# Tuning a minibinder against Vps28

The target is vacuolar protein sorting-associated protein 28 (Vps28) from Kickxellomycotina.

Target sequence: MDTEVKLFNSSTERERYENLADLYAIIVSLENLERSFIRDSVTQSEYTTECSKLLSQYKTVSQIVNKPDLKEFAHTYKLSCAAALHRLDVGVPSTIEHETVDVSGNNVKHVAKIVQDFITVLDALNLNMLAVDKLHPLLTDLVKDLNSASFLPADYKWRSTLKDWLITLNKMKASDELDADQSRQLIFDLEKAYADFHKALDSKE

Starting binder: DDDDDDRDFLNRLRSPYDEFVKNGDEDFAYRAFARILKNYSTIFGRGAVRRRLRRYSSDDPDFARFVDEVLAEL

The predicted pose of the binder on its target:
Amino acid sequence: MDTEVKLFNSSTERERYENLADLYAIIVSLENLERSFIRDSVTQSEYTTECSKLLSQYKTVSQIVNKPDLKEFAHTYKLSCAAALHRLDVGVPSTIEHETVDVSGNNVKHVAKIVQDFITVLDALNLNMLAVDKLHPLLTDLVKDLNSASFLPADYKWRSTLKDWLITLNKMKASDELDADQSRQLIFDLEKAYADFHKALDSKE
Amino acid sequence: DDDDDDRDFLNRLRSPYDEFVKNGDEDFAYRAFARILKNYSTIFGRGAVRRRLRRYSSDDPDFARFVDEVLAEL
């Protein structure tokens, strides 16, 4: 046996890889669960239970992996997982986060979709994905979902503001990019729209 | 669309295999896939998950073998 062939720290490196694989699995599982909830593939009770379990698993792995930067992790492993990352940031299931929403019918899923739309486009902008062909579909989904949200007040002005951004993007070539001023303004508009969206949901009579 | 949802879900479930096994990181792929499969089985039932995976892995013999190996250990 060649005594210099052994991998030093292979046990420690294997443990690290196992914990990173667990983190990867939690993020993918949570993204699938969030999508299943929107599509009525799971009940509210099943969703809340399983989401809580995944959030608890994350808490444990996060301590072991030394509090990972989830945006950097998702980029490194090429994960498209905006809903999962948002849920991990909030730290509670969507059904708990929105328990005070005073909407009739089955609008909880519509709210969750709009939240996902906001976070997806904001994450793209914060990662400097400024090309029209990257942003246009994301902003289109958000505007479409906001327009169909009958539970929002008629004077929710951000429908109009975000539609104007789509008009701006439509005048650009697919490979054109927003400049720094445009990017900063769009992020500001989206953050204000998102804050006002939550205010509308939290209104009391 | 149901077909698009199944394809997207299967791509996410398969992603540890596609991204890591081909680069020689099979232990990472095995562990991630096994945990994803366990979480999915808890939500949708183990039998249903096994049937869906076997149906959708039949066109890729290397992936089908990987799936069988993971299922044998669960």

Nothing here is measured in a lab: the structures are predicted, and each effect is judged from the computed interface.

## Step 1: P16Y and I43L

Q: Binder P16, in helix 1, rests on target Y24, and binder I43, in helix 2, on target E50. What do P16Y and I43L do together?

A: The design ranks higher and becomes the working design. The pose shifts, with Y16 meeting target L79 and L43 meeting target V42. Target Y24 loses its hydrogen bond to binder S15 but gains binder F33 and I36 as neighbors. This nonpolar cover may explain the gain, though neither substitution can be credited alone.

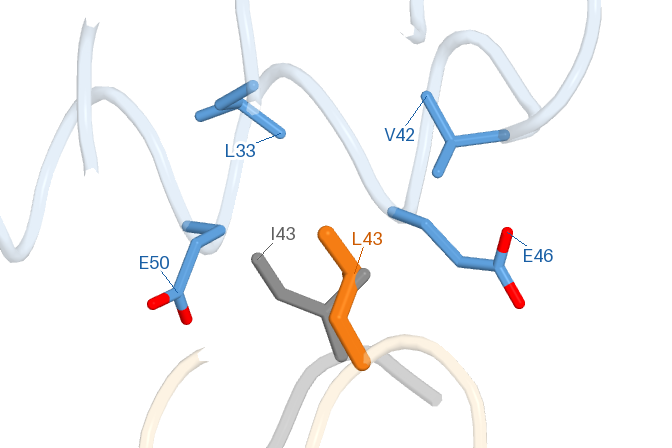
I43L near target L33, V42, E46 and E50, with the old side chain gray, the new one orange and target residues blue. Dashes in these pictures mark polar contacts in a single prediction; the text goes by what most predictions agree on, which may be fewer bonds.

## Step 2: F33N

Q: Binder F33, in helix 2, lies against target Y24. What follows when F33N swaps the ring for a small amide?

A: The modelled interface deteriorates sharply, so F33 stays. N33 finds no stable partner on the target. A polar group probably suits this spot poorly, whether for covering the target or for the binder's own packing.

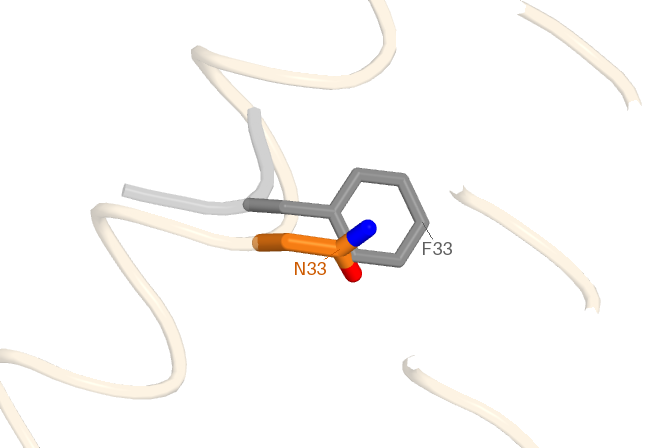
F33N, with the old binder overlaid on the new pose and no target residue close enough to draw.

## Step 3: D2S

Q: Binder D2, at the start of helix 1, only grazes target R39. Does removing its charge with D2S matter?

A: The ranking hardly moves, and D2S is not kept. S2 just brushes target S41, and binder D5, R12 and Y16 pick up contacts to no net effect. The position seems peripheral.

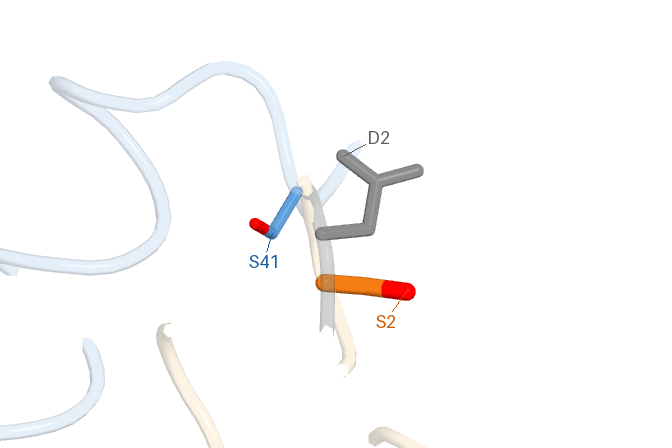
D2S near target S41, with the old binder overlaid on the new pose.

## Step 4: D27W and I36V

Q: In binder helix 2, D27 skims target Y17, while I36 covers target Y24, A25 and V28. How do D27W and I36V fare?

A: They rank far lower and are dropped. W27 reaches target F8, Y17 and E18, while the shorter V36 keeps target A25 and V28 but loses Y24. Thinner central packing may outweigh the new rim contacts, or the bulky tryptophan may itself fit badly.

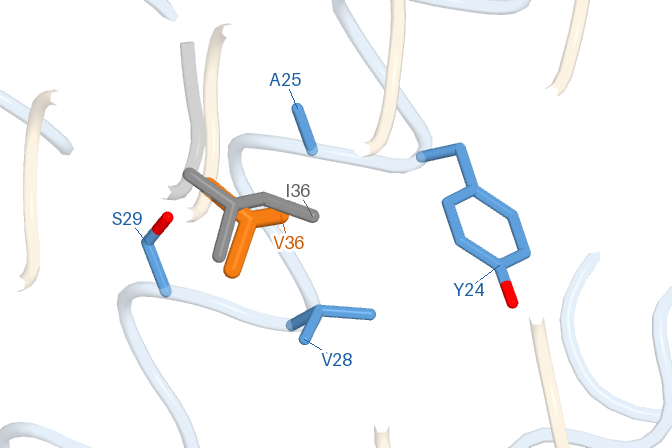
I36V with target Y24, A25, V28 and S29.

## Step 5: D25I and R35K

Q: Binder loop residue D25 barely reaches target Y17. Binder R35, in helix 2, forms a salt bridge with target D22, lies on A25 and hydrogen bonds to Q57. What comes of D25I and R35K?

A: The pair is computed to be unfavorable and is discarded. I25 only grazes target V5. K35 keeps the salt bridge but not the bond to target Q57, and binder F28 slips off target Y24. Arginine's branched tip probably serves two partners better than lysine can, though D25I may share the blame.

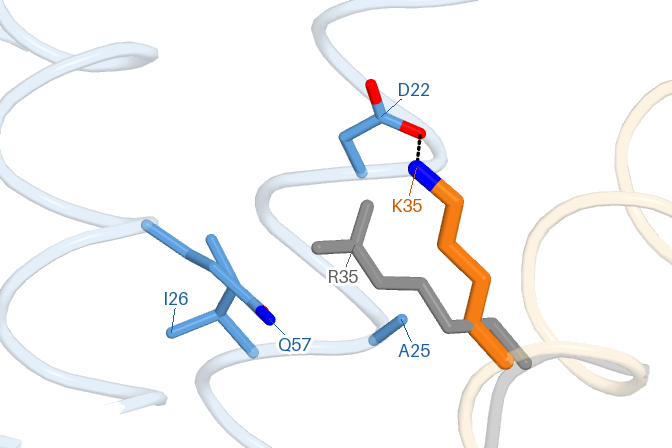
Binder R35K with target D22, A25, I26 and Q57.

## Step 6: Y16M and Y40M

Q: Binder Y16 leans on target L79, and binder Y40, in helix 2, lightly touches target N32. What if Y16M and Y40M replace both rings?

A: The result is about level, so the tyrosines stay. M16 settles on target Y24, M40 remains marginal, and binder E19 gains a salt bridge with target K78. One nonpolar contact apparently stands in for another.

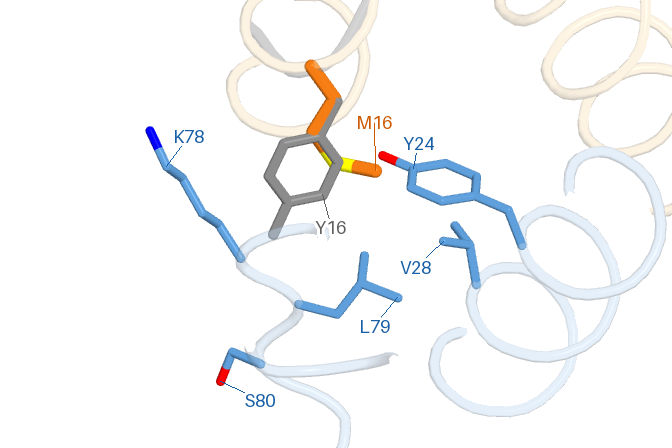
Y16M with target Y24, V28, K78, L79 and S80.

## Step 7: F20L

Q: Binder F20, in helix 1, sits against target Y24 and Y77. What does the smaller side chain of F20L do?

A: The modelled interface improves, and F20L joins the working design. Leucine touches the same two tyrosines. Along the helix, binder D5, D8 and R12 gain contacts with target S41, R39 and R35, respectively, while binder L43 leaves target V42. Less bulk may let helix 1 seat more closely.

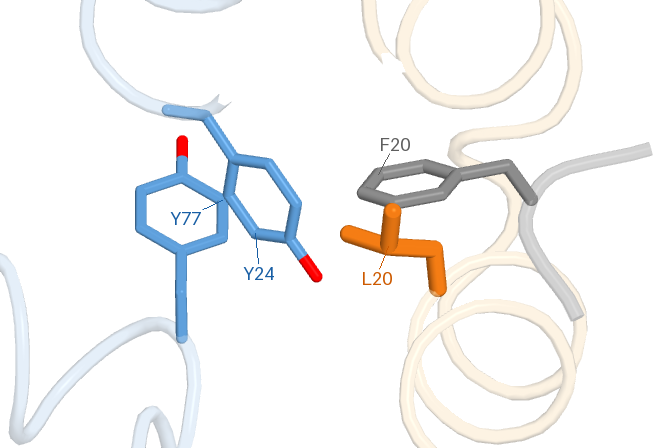
F20L with target Y24 and Y77.

## Step 8: F9L and N39Y

Q: Binder F9, in helix 1, contacts target N32, and binder N39, in helix 2, hydrogen bonds to target S29. Where do F9L and N39Y leave the design?

A: It ranks lower, and neither is kept. L9 still touches target N32. Y39 lies against target S29 and L54 without the hydrogen bond, and binder F44 loses target V42. The missing bond is a plausible cost, but F9L could also contribute.

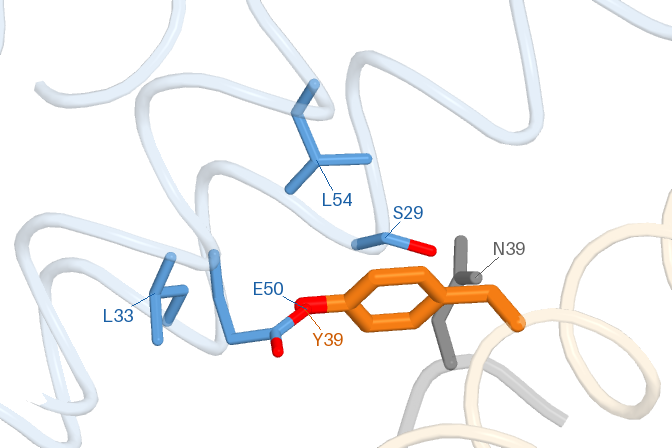
N39Y with target S29, L33, E50 and L54.

## Step 9: F9A and F28Y

Q: Binder F9 touches target N32, while binder F28, in helix 2, nestles among target Y17, L20, A21, Y24 and Y77. What happens with F9A and F28Y?

A: The pair is computed to be strongly unfavorable and is rejected. The binder cannot be placed reliably, leaving no contacts to read. The added hydroxyl may not fit the largely nonpolar pocket, and alanine may leave a gap at position 9.

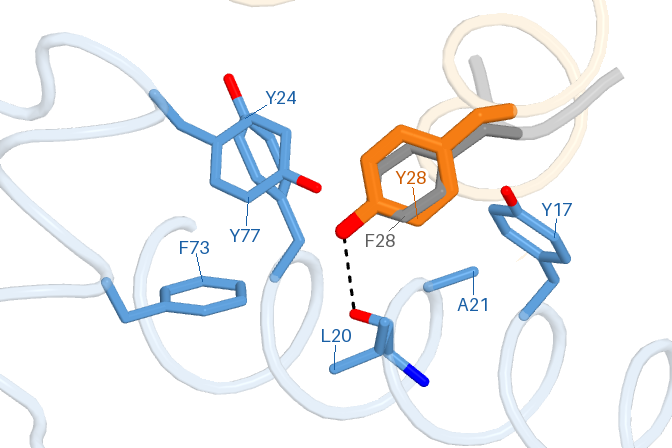
F28Y with target Y17, L20, A21, Y24, F73 and Y77.

## Step 10: D5Q and L20F

Q: Binder D5, in helix 1, pairs with target R39 and hydrogen bonds to target S41. Binder L20 meets target Y24 and Y77. What is the effect of D5Q with L20F?

A: The ranking is far lower, and the working design stands. Q5 merely rests on target R39, which also loses its salt bridge to binder D8. F20 touches both tyrosines. Undoing step 7 probably explains part of the drop, and the lost polar bonds may add to it.

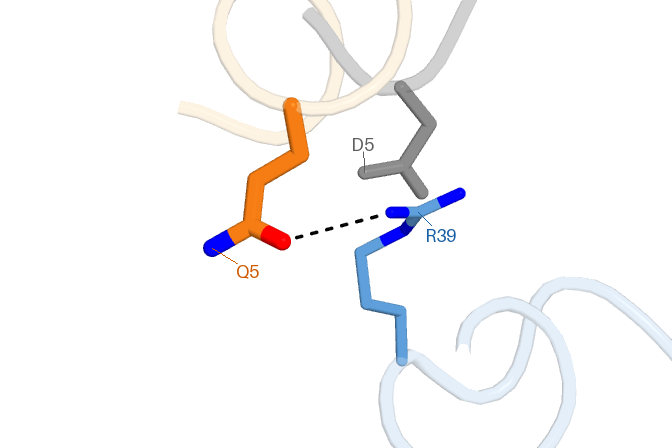
D5Q near target R39, with the old binder overlaid on the new pose.

## Step 11: F33I and N39D

Q: Binder F33 contacts target Y24, and binder N39 bonds to target S29. How does the design respond to F33I and N39D?

A: It ranks about the same, and neither is adopted. D39 preserves the hydrogen bond, despite the like charge of target E50 nearby. I33 has no lasting target contact, just like N33 in step 2, which suggests that being nonpolar matters more here than touching target Y24.

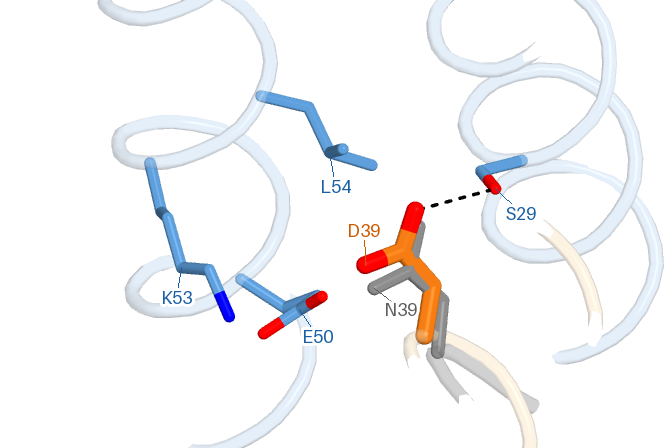
N39D with target S29, E50, K53 and L54.

## Step 12: R31H and L43V

Q: Binder R31, in helix 2, lies along target E18 and A21, bonds to the E18 backbone and pairs with target D22. Binder L43 now touches target E50. What do R31H and L43V change?

A: The pair is computed to be neutral and is not carried forward. H31 retains only packing against target E18, and V43 still meets target E50. The arginine's polar bonds seem dispensable, perhaps because water competes for them.

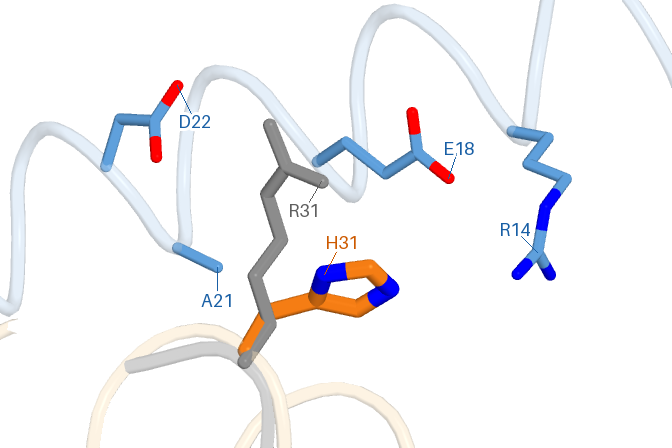
R31H with target R14, E18, A21 and D22.

## Step 13: D1S

Q: Binder D1, at the tip of the chain, has no settled target contact. Does D1S make a difference?

A: The modelled interface is essentially unchanged, and D1 stays. S1 is equally detached, which probably explains the result, although binder L43 regains target V42.

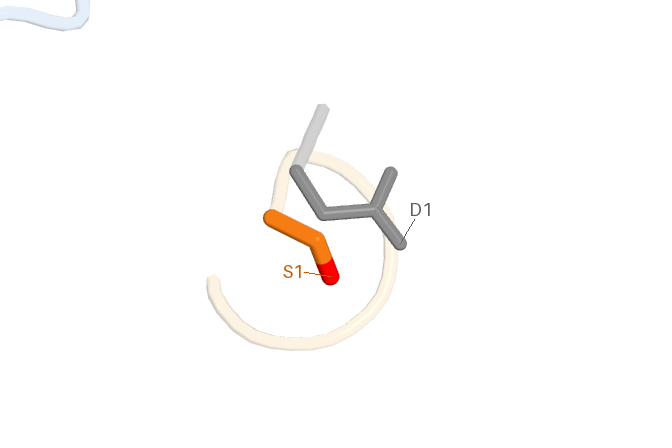
D1S, with no target residue close enough to draw.

## Step 14: D5F and F28P

Q: Binder D5 bonds to target R39 and S41, and binder F28 fills the pocket lined by target Y17, Y24 and Y77. What about D5F with F28P?

A: The modelled interface deteriorates severely, and both are dropped. No dependable pose emerges. Proline is the likelier cause, since it removes the pocket's ring and can distort a helix, but this step alone cannot separate the two.

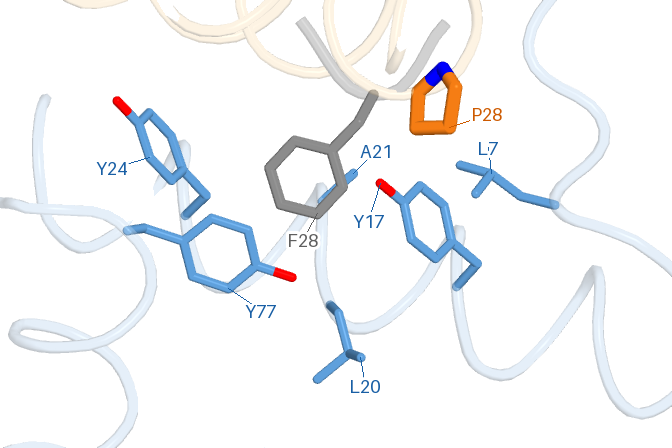
F28P with target L7, Y17, L20, A21, Y24 and Y77.

## Step 15: D8E

Q: Binder D8, in helix 1, forms a salt bridge with target R39. What does lengthening it with D8E bring?

A: The ranking holds steady, so D8 remains. E8 reaches both target R35 and R39, but an extra salt bridge between flexible side chains may be worth little.

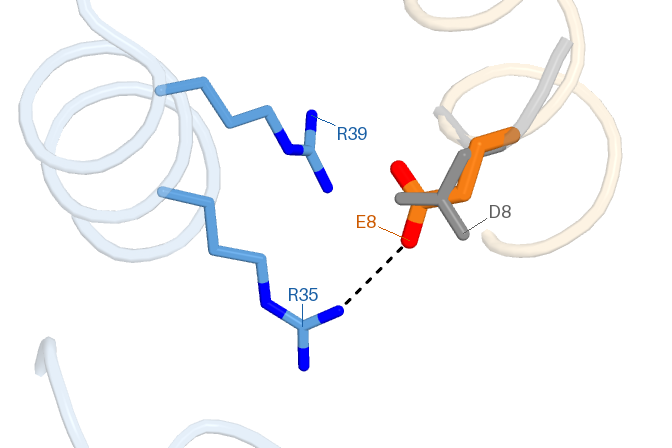
D8E with target R35 and R39.

## Step 16: D5F and E19N

Q: Binder D5 bonds to target R39 and S41, and binder E19, also in helix 1, pairs with target K78. How do D5F and E19N turn out?

A: They are computed to be favorable, and both enter the working design. F5 spreads over target R35, S36 and R39, while N19 only brushes target Y77 and K78. Binder D8 loses target R39, and binder F33 leaves target Y24. A ring lying against the arginines may repay the lost salt bridges, though E19N could contribute. The result also points to F28P as the problem in step 14.

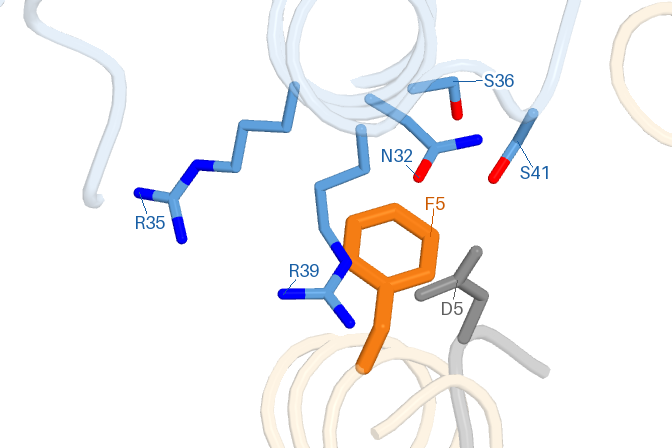
D5F with target N32, R35, S36, R39 and S41.

## Step 17: N23F

Q: Binder N23, late in helix 1, scarcely reaches target K6. What happens when N23F puts a ring there?

A: The design ranks much lower, so N23 stays. F23 contacts target K78 and binder F33 regains target Y24, but binder D25 loses a salt bridge with target K6. That loss may matter, though the contacts do not fully explain so large a drop.

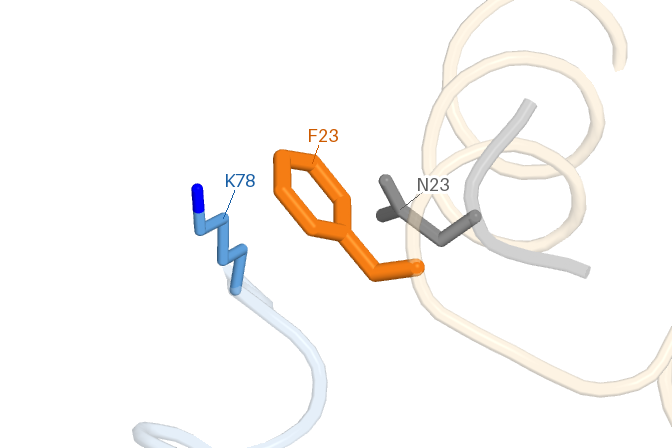
N23F near target K78, with the old binder overlaid on the new pose.

## Step 18: D1S and F9L

Q: The backbone of binder D1 now hydrogen bonds to target R39, and binder F9 rests on target N32. What results from D1S with F9L?

A: The modelled interface deteriorates, and neither is kept. The pose shifts, with S1 detached and L9 still on target N32. Binder R12 and T42 gain hydrogen bonds, but binder D25 loses target K6 and binder I36 loses target Y24. Steps 8 and 13 cast suspicion on F9L, although D1 now has a bond to lose.

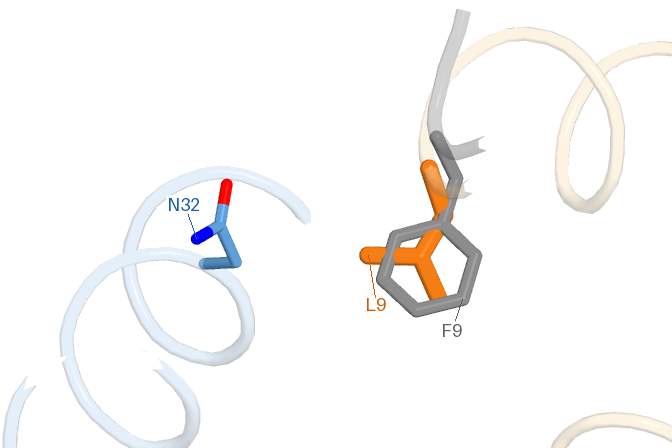
F9L near target N32, with the old binder overlaid on the new pose.

## What the predictions favor

The best design comes from step 16 and carries D5F, P16Y, E19N, F20L and I43L. It ranks far higher than the start, and its interface is predicted with confidence.

Final binder: DDDDFDRDFLNRLRSYYDNLVKNGDEDFAYRAFARILKNYSTLFGRGAVRRRLRRYSSDDPDFARFVDEVLAEL

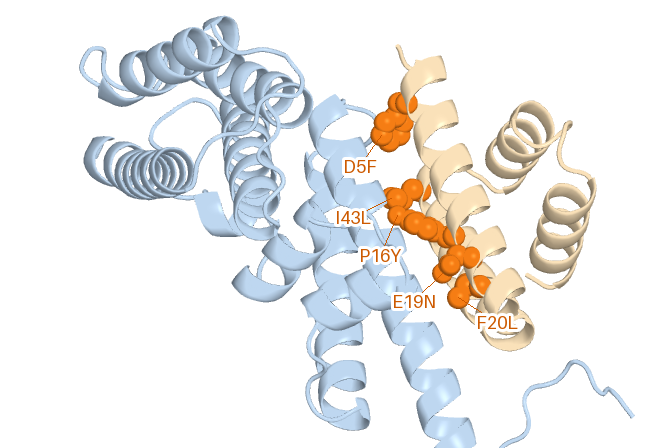
The final complex, with the target pale blue, the binder pale orange and side chains that differ from the start as orange spheres.

The predictions favor a nonpolar center around target Y24. Binder F28 fills the pocket formed by target Y17, L20, A21, Y24 and Y77, and binder I36 covers target Y24, A25 and V28. At binder position 20, leucine outranks phenylalanine, the only gain traced to a single substitution. Tyrosine or methionine appears to serve at binder position 16, and a nonpolar side chain at 33.

Around this center, the favored design uses binder R35 to reach target D22 and Q57, and a small hydrogen-bonding residue at binder position 39 for target S29. Binder F5 lies on target R35 and R39, and binder F9 on target N32. Most of these preferences are inferred from paired substitutions.

The predictions argue against asparagine at binder position 33 and phenylalanine at 23. Less directly, they discourage replacing binder F28 or R35, shrinking F9 or I36, and putting a bulky ring at 39. Salt bridges from binder positions 8 and 31 seem to count for little, so a close fit at the center looks more useful than extra charge pairs.